# Side-chain replacements in a minibinder against a Buchnera BolA/IbaG protein

The target is a BolA/IbaG family iron-sulfur metabolism protein from Buchnera aphidicola.

Target sequence: MKKIIKSLLLKAIPLKKVYIKGDDYHLIIIAIGKIFINKNERERQQKIYSPLKTLILSNKIHALTIETYSPKEWEEYEKKNKI

The site spans helices, strands and loops. Its helical part includes target E41, R42, Q45, Q46, Y49, I56 and L57. A loop carrying H62 leads into a strand running from A63 to I66, and Y25 and H26 also border the binder.

Starting design: MSPARRRFLRAFRRFRREVRRARSVEEILVIGGLYIAELFRGSDADIYRANKFFQDSVRAAERREAAQ

This is the structural model for those sequences.
């Protein structure tokens, strides 16, 4: 499931990186890309869930948390959290 | 109001009610799985609203459990 989701996202959206965490009941998607620059949270969320809608509507994805970062935002996050 | 929007609003009202009654992160996640398909049939604005409520609820519950 995680490999399929990662492939769908990377094919649909010009993302720098995608990390998929969690399990069958709670997937956490961390998406990093320049596409999020100057985008509000609603626009960012839509870019991630739109390629996944078929899986969501067919109950292949249960609970989903979406985190989006520009490359600059991700760099700042990594520094604060020692990633 | 469209029939699709009415279905969304009813589903979201039930979803909020169940999440508020939940006592753990795990319960909120189970409720999310039960409602996600119905909630994601809404408009993009409605989907965002429902998903934001869900994610905020999970985070709040995580903080409460971490404080124990």
């Amino acid at each position: 499931m995680k490999k399929i989701i990662k492939s769908l996202l990377l094919k649909a959206i010009p993302l720098k990186k995608v990390y998929i965490k969690g399990d069958d009941y709670h997937l956490i998607i961390i998406a990093i890309g320049k596409i999020f620059i100057n985008k509000n949270e609603r626009e960012r969320q839509q870019k991630i869930y739109s390629p996944l809608k078929t899986l969501i509507l067919s109950n292949k994805i249960h609970a989903l948390t979406i985190e989006t970062y520009s490359p600059k935002e991700w760099e700042e996050y990594e520094k604060k959290n020692k990633i | 109001m469209s029939p699709a929007r009415r279905r969304f609003l009813r589903a979201f009202r039930r979803f909020r009610r169940e999440v508020r009654r939940a006592r753990s992160v795990e319960e909120i996640l189970v409720i999310g799985g039960l409602y996600i398909a119905e909630l994601f049939r809404g408009s993009d604005a409605d989907i965002y609203r429902a998903n934001k409520f869900f994610q905020d609820s999970v985070r709040a519950a995580e903080r409460r459990e971490a404080a124990q």

This 68-residue binder meets the site with its second and third helices. Each trial makes one replacement in the incumbent, the best design up to that point. All structures and effects on binding described here are predicted by computation, and none has been measured experimentally.

## Trial 1: I47Y

Binder I47, in helix 3, rests against target Y49 and is replaced by tyrosine. Predicted affinity falls sharply, and the incumbent stays. The variant cannot be placed reliably on the target, possibly because an aromatic ring is too large for the space beside Y49.

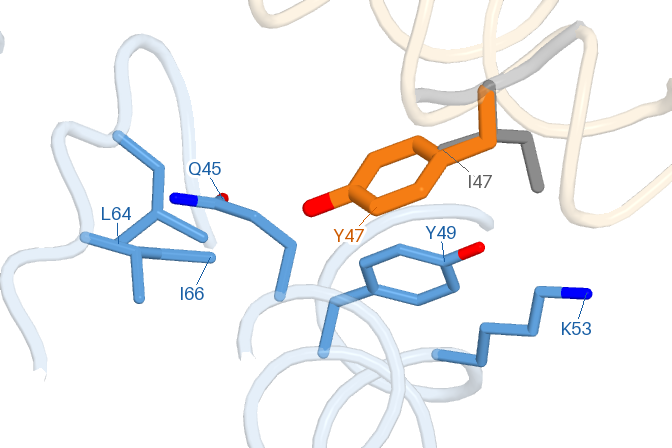
I47Y overlaid on the earlier pose near target Q45, Y49 and L64, with the old side chain in gray, the new one in orange and target residues in blue. Only one of the repeated predictions is pictured each time, with dashes for its possible hydrogen bonds; only those that persist from model to model count as bonds in the text.

## Trial 2: N51Q

Binder N51, in helix 3, only grazes target Q45, L64 and I66. Changing it to glutamine gives a design that scores above the incumbent and takes its place. Q51 forms a hydrogen bond to the backbone of target L64. The extra methylene probably brings the same amide group within reach of the strand.

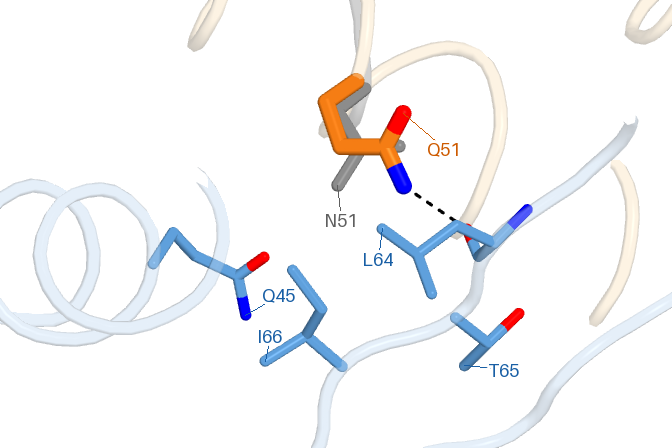
N51Q with target Q45, L64, T65 and I66.

## Trial 3: I36F

Phenylalanine replaces binder I36, a helix 2 residue lying against target I56 and H62. Predicted affinity is essentially unchanged, so isoleucine is retained. The ring keeps both contacts and adds target A63, which suggests that more nonpolar contact here is of little value in itself.

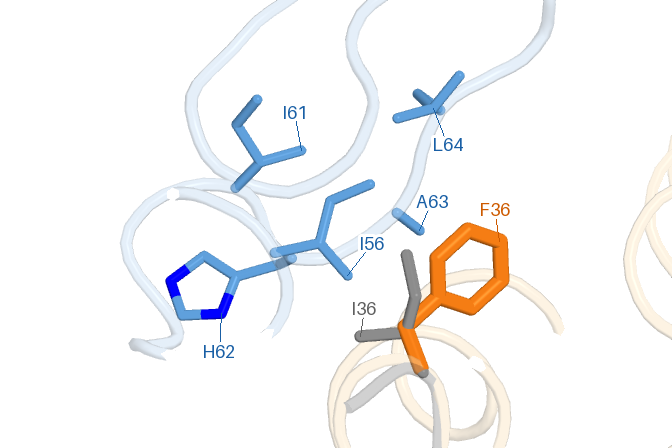
I36F with target I56, H62 and A63.

## Trial 4: Y48F

Binder Y48, in helix 3, lies across target E41, R42 and Q45, and the change to phenylalanine removes only its hydroxyl. The variant scores far below the incumbent and is discarded. No dependable complex emerges. The hydroxyl may suit these polar surroundings, although no specific hydrogen bond is seen that would explain the loss.

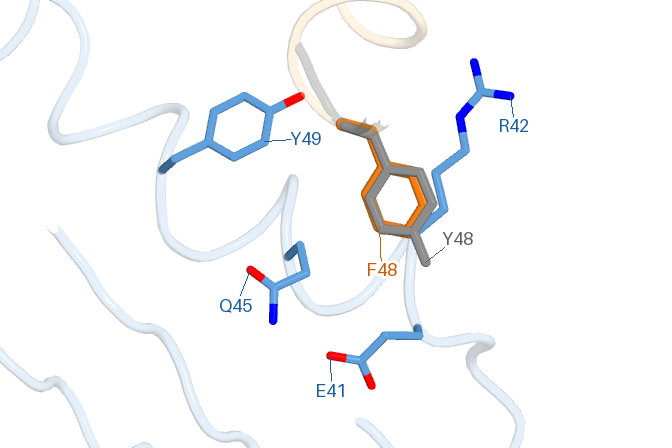
Y48F overlaid on the earlier pose, with target E41, R42, Q45 and Y49.

## Trial 5: I36S

Binder I36, still in contact with target I56 and H62, is replaced by serine. Predicted affinity rises, and S36 is carried forward with Q51. Serine gives up the nonpolar packing and forms a hydrogen bond to the backbone of target H62. Since phenylalanine brings no gain, this loop seems better served by a polar partner for its main chain than by bulk.

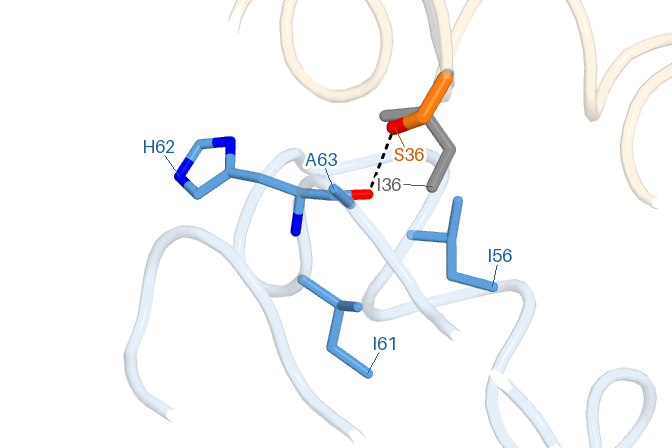
I36S with target I56, I61, H62 and A63.

## Trial 6: L29V

Binder L29, in helix 2, leans on target H26 and is shortened to valine. The variant underperforms heavily in silico, leaving the incumbent in place. Its position on the target is uncertain. In this background, the shorter side chain may fail to maintain the contact with H26.

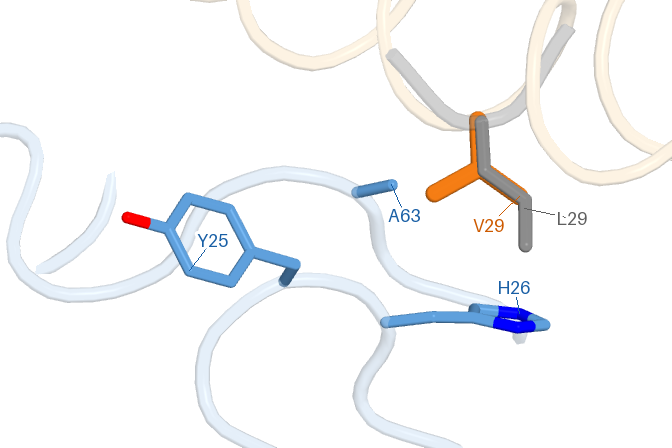
L29V overlaid on the earlier pose, with target Y25, H26 and A63.

## Trial 7: E26R

Binder E26, in helix 2, has no persistent contact with the target, and arginine reverses its charge. The result outperforms the incumbent in silico, so R26 joins S36 and Q51. The new side chain merely brushes target Y25, which hardly explains the gain. Electrostatics may contribute, since a positive charge now replaces a negative one in the vicinity of target D23.

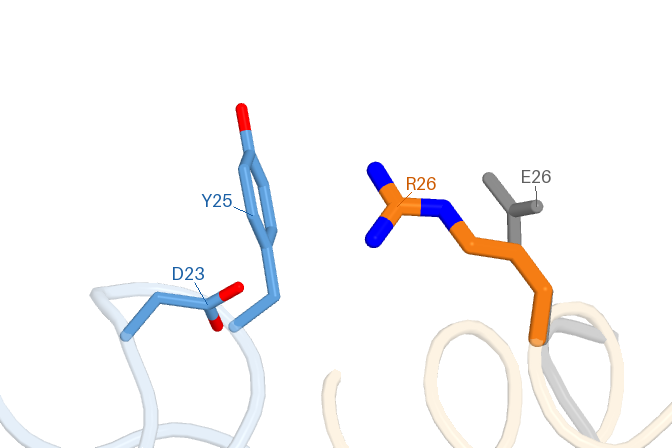
E26R with target D23 and Y25.

## Trial 8: R41F

Phenylalanine is substituted for binder R41, which sits in helix 2 against target L57. Predicted affinity drops steeply, and arginine stays. The variant has no well-defined binding mode. A nonpolar neighbor does not guarantee that a ring will fit: arginine may offer L57 a flexible aliphatic stem while keeping its charge in solvent, which phenylalanine cannot imitate.

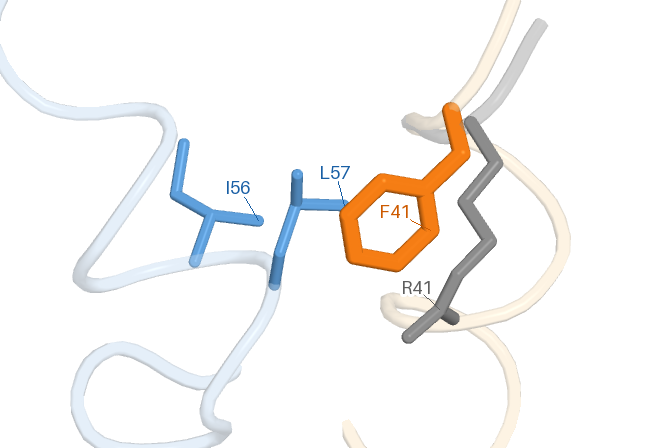
R41F overlaid on the earlier pose, with target I56 and L57.

## Trial 9: A37V

Binder A37, one turn earlier in helix 2, also touches target L57 and is enlarged to valine. This design scores well below the incumbent and is set aside. Its modelled placement is unreliable. The two added methyl groups probably crowd a close approach to the target, and valine is also less favorable in a helix.

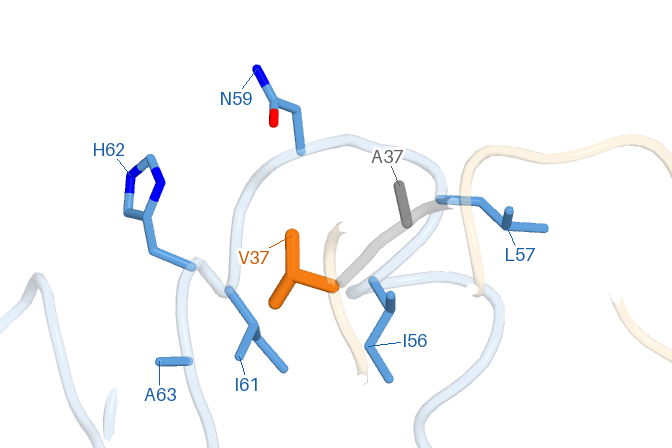
A37V with target I56, L57, N59 and H62.

## Trial 10: Y48W

Tryptophan replaces binder Y48 over target E41, R42 and Q45. The two designs score about level, and tyrosine is kept. W48 covers the same residues, while binder F54 loses its contact with target A63. Like tyrosine, tryptophan is an aromatic with a polar group, which may be why it is tolerated where phenylalanine is not.

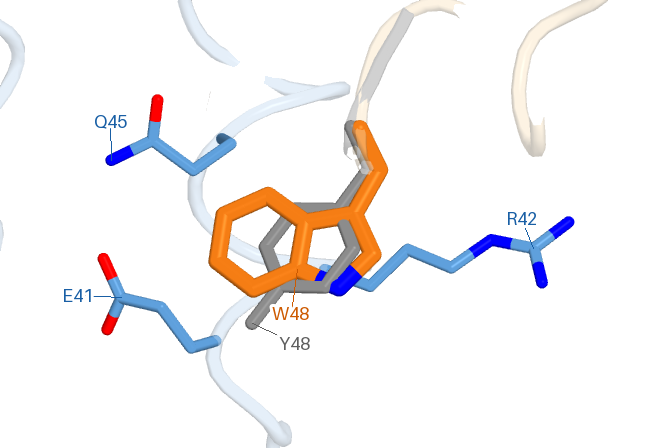
Y48W with target E41, R42 and Q45.

## Trial 11: G33A

Binder G33, in helix 2, makes only glancing contact with target H62 and A63, and alanine adds a methyl group there. The fall in predicted affinity is large, so glycine remains. A33 does sit against H62, but the added contact may be an obstruction that keeps the helix from settling close to the loop.

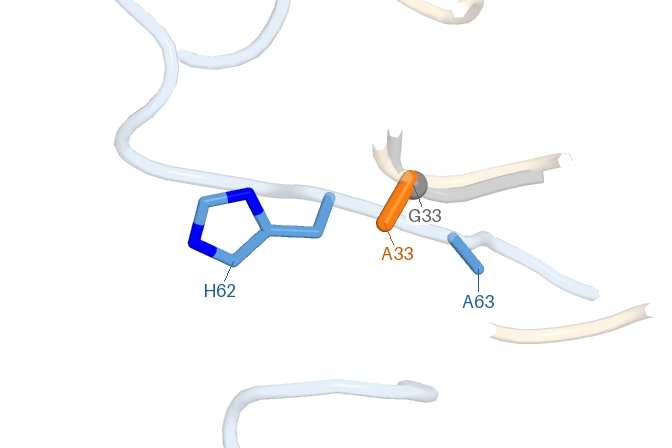
G33A with target H62 and A63.

## Trial 12: Y48L

Binder Y48, the partner of target E41, R42 and Q45, is changed to leucine. In silico the variant underperforms by a wide margin and is not adopted. No trustworthy pose is found. Leucine has neither a ring nor a polar group, and the replacements at this position together suggest that the patch favors having both.

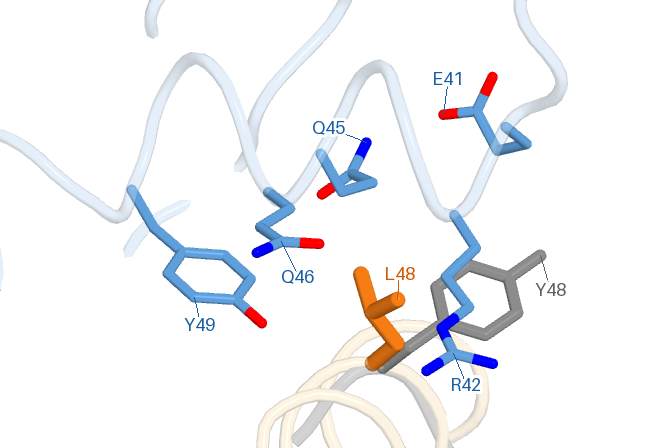
Y48L overlaid on the earlier pose, with target E41, R42, Q45, Q46 and Y49.

## Trial 13: I47L

Binder I47, against target Y49, is exchanged for its isomer leucine. The design scores far below the incumbent, which is retained. The geometry of the complex is left unresolved. Because the two side chains are equal in size, the location of the branch probably matters to the fit.

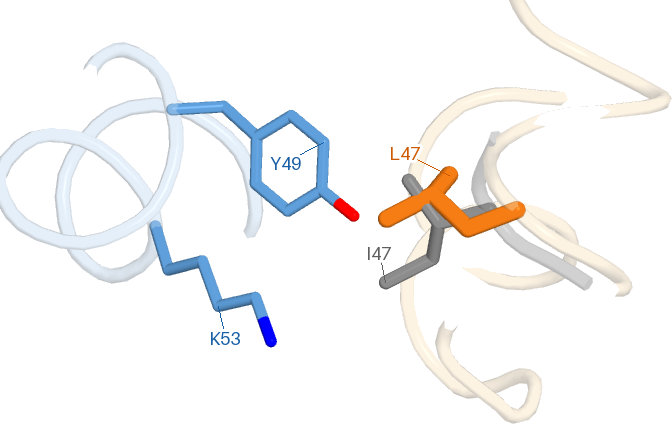
I47L with target Y49 and K53.

## Trial 14: I47V

Valine at binder I47 keeps the branching pattern but trims one carbon from the side chain that meets target Y49. Predicted affinity falls a long way, and isoleucine stays. This variant also lacks a credible placement. With larger, smaller and differently branched residues all disfavored, the position appears to need both the length and the shape of isoleucine.

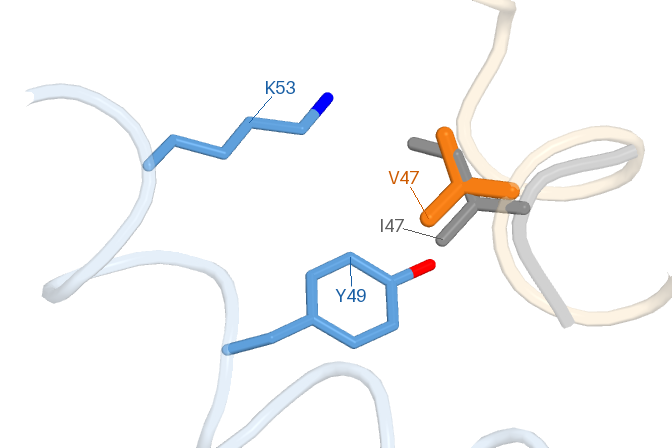
I47V with target Y49 and K53.

## Trial 15: L29V

Binder L29, still resting on target H26, is again replaced by valine, now in a design carrying R26. Predicted affinity rises, and the variant becomes the incumbent. V29 contacts both target Y25 and H26. E26R is the only sequence difference from trial 6, so the effect of valine appears to depend on it. R26, about one turn away and close to Y25, may position this end of the helix so that the shorter side chain fits, although the contacts do not establish that.

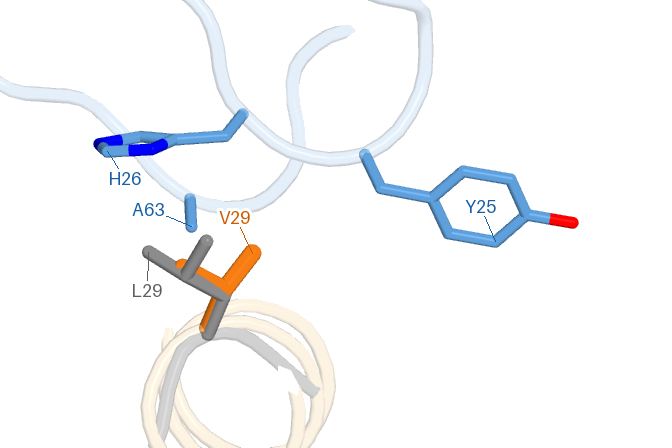
L29V with target Y25, H26 and A63.

## Trial 16: R5K

Binder R5, in helix 1, makes no lasting contact with the target and is replaced by lysine. Predicted affinity holds about steady, and the replacement is not kept. K5 is likewise clear of the target, so a change that preserves the charge presumably has little to disturb.

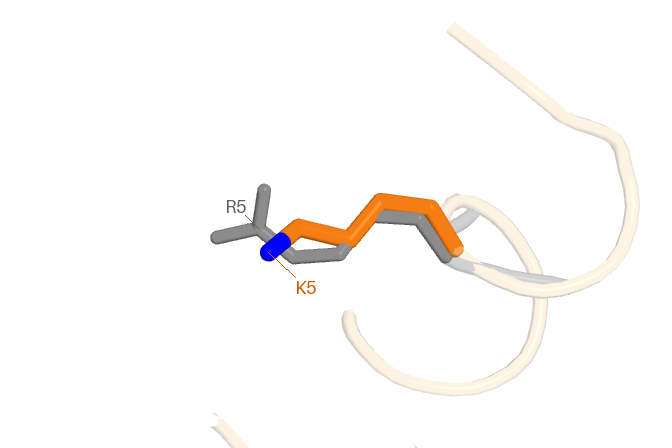
R5K, with no target residue near enough to be drawn.

## The resulting design

The best design is that of trial 15, carrying E26R, L29V, I36S and N51Q. It scores far above the starting design, and its interface is predicted with confidence.

Final sequence: MSPARRRFLRAFRRFRREVRRARSVREIVVIGGLYSAELFRGSDADIYRAQKFFQDSVRAAERREAAQ

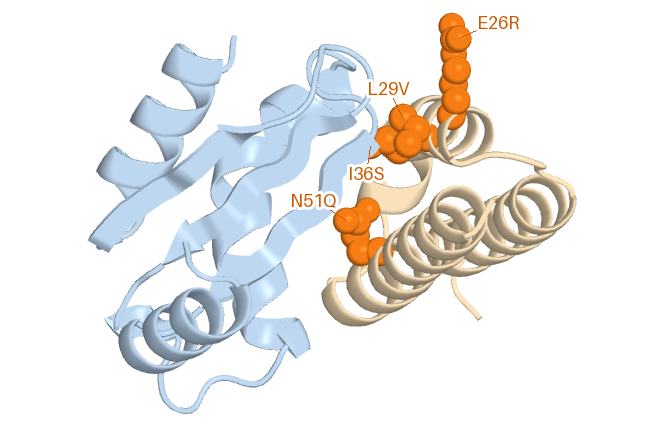
The final complex, with the target in pale blue, the binder in pale orange and side chains that differ from the start as orange spheres.

## What the predictions favor against this target

The predictions favor polar side chains that reach the target's backbone: serine at binder position 36 for target H62, and glutamine at 51 for L64. Binder Q55 similarly bonds to the backbone of target I66. Binder D44 forms hydrogen bonds with target Q46 and Y49, binder F40 lies against Y49 and I56, and binder F54 meets A63. These four positions are never varied, so their importance is inferred from the modelled structure alone.

On the helical part of the site, the preferred binder residues are isoleucine at 47 against target Y49, an aromatic with a polar group (tyrosine or tryptophan) at 48 over E41, R42 and Q45, and arginine at 41 beside L57. Binder positions 33 and 37 do best small, as glycine and alanine. Near target Y25 and H26, arginine is favored at binder position 26, and valine at 29 is favored only alongside it.

The predictions argue against adding bulk at binder position 33 or 37, reshaping I47, placing phenylalanine at 41, or making position 48 wholly nonpolar. Extra packing alone does not reliably raise predicted affinity, whereas both new hydrogen bonds to the target's backbone come with gains.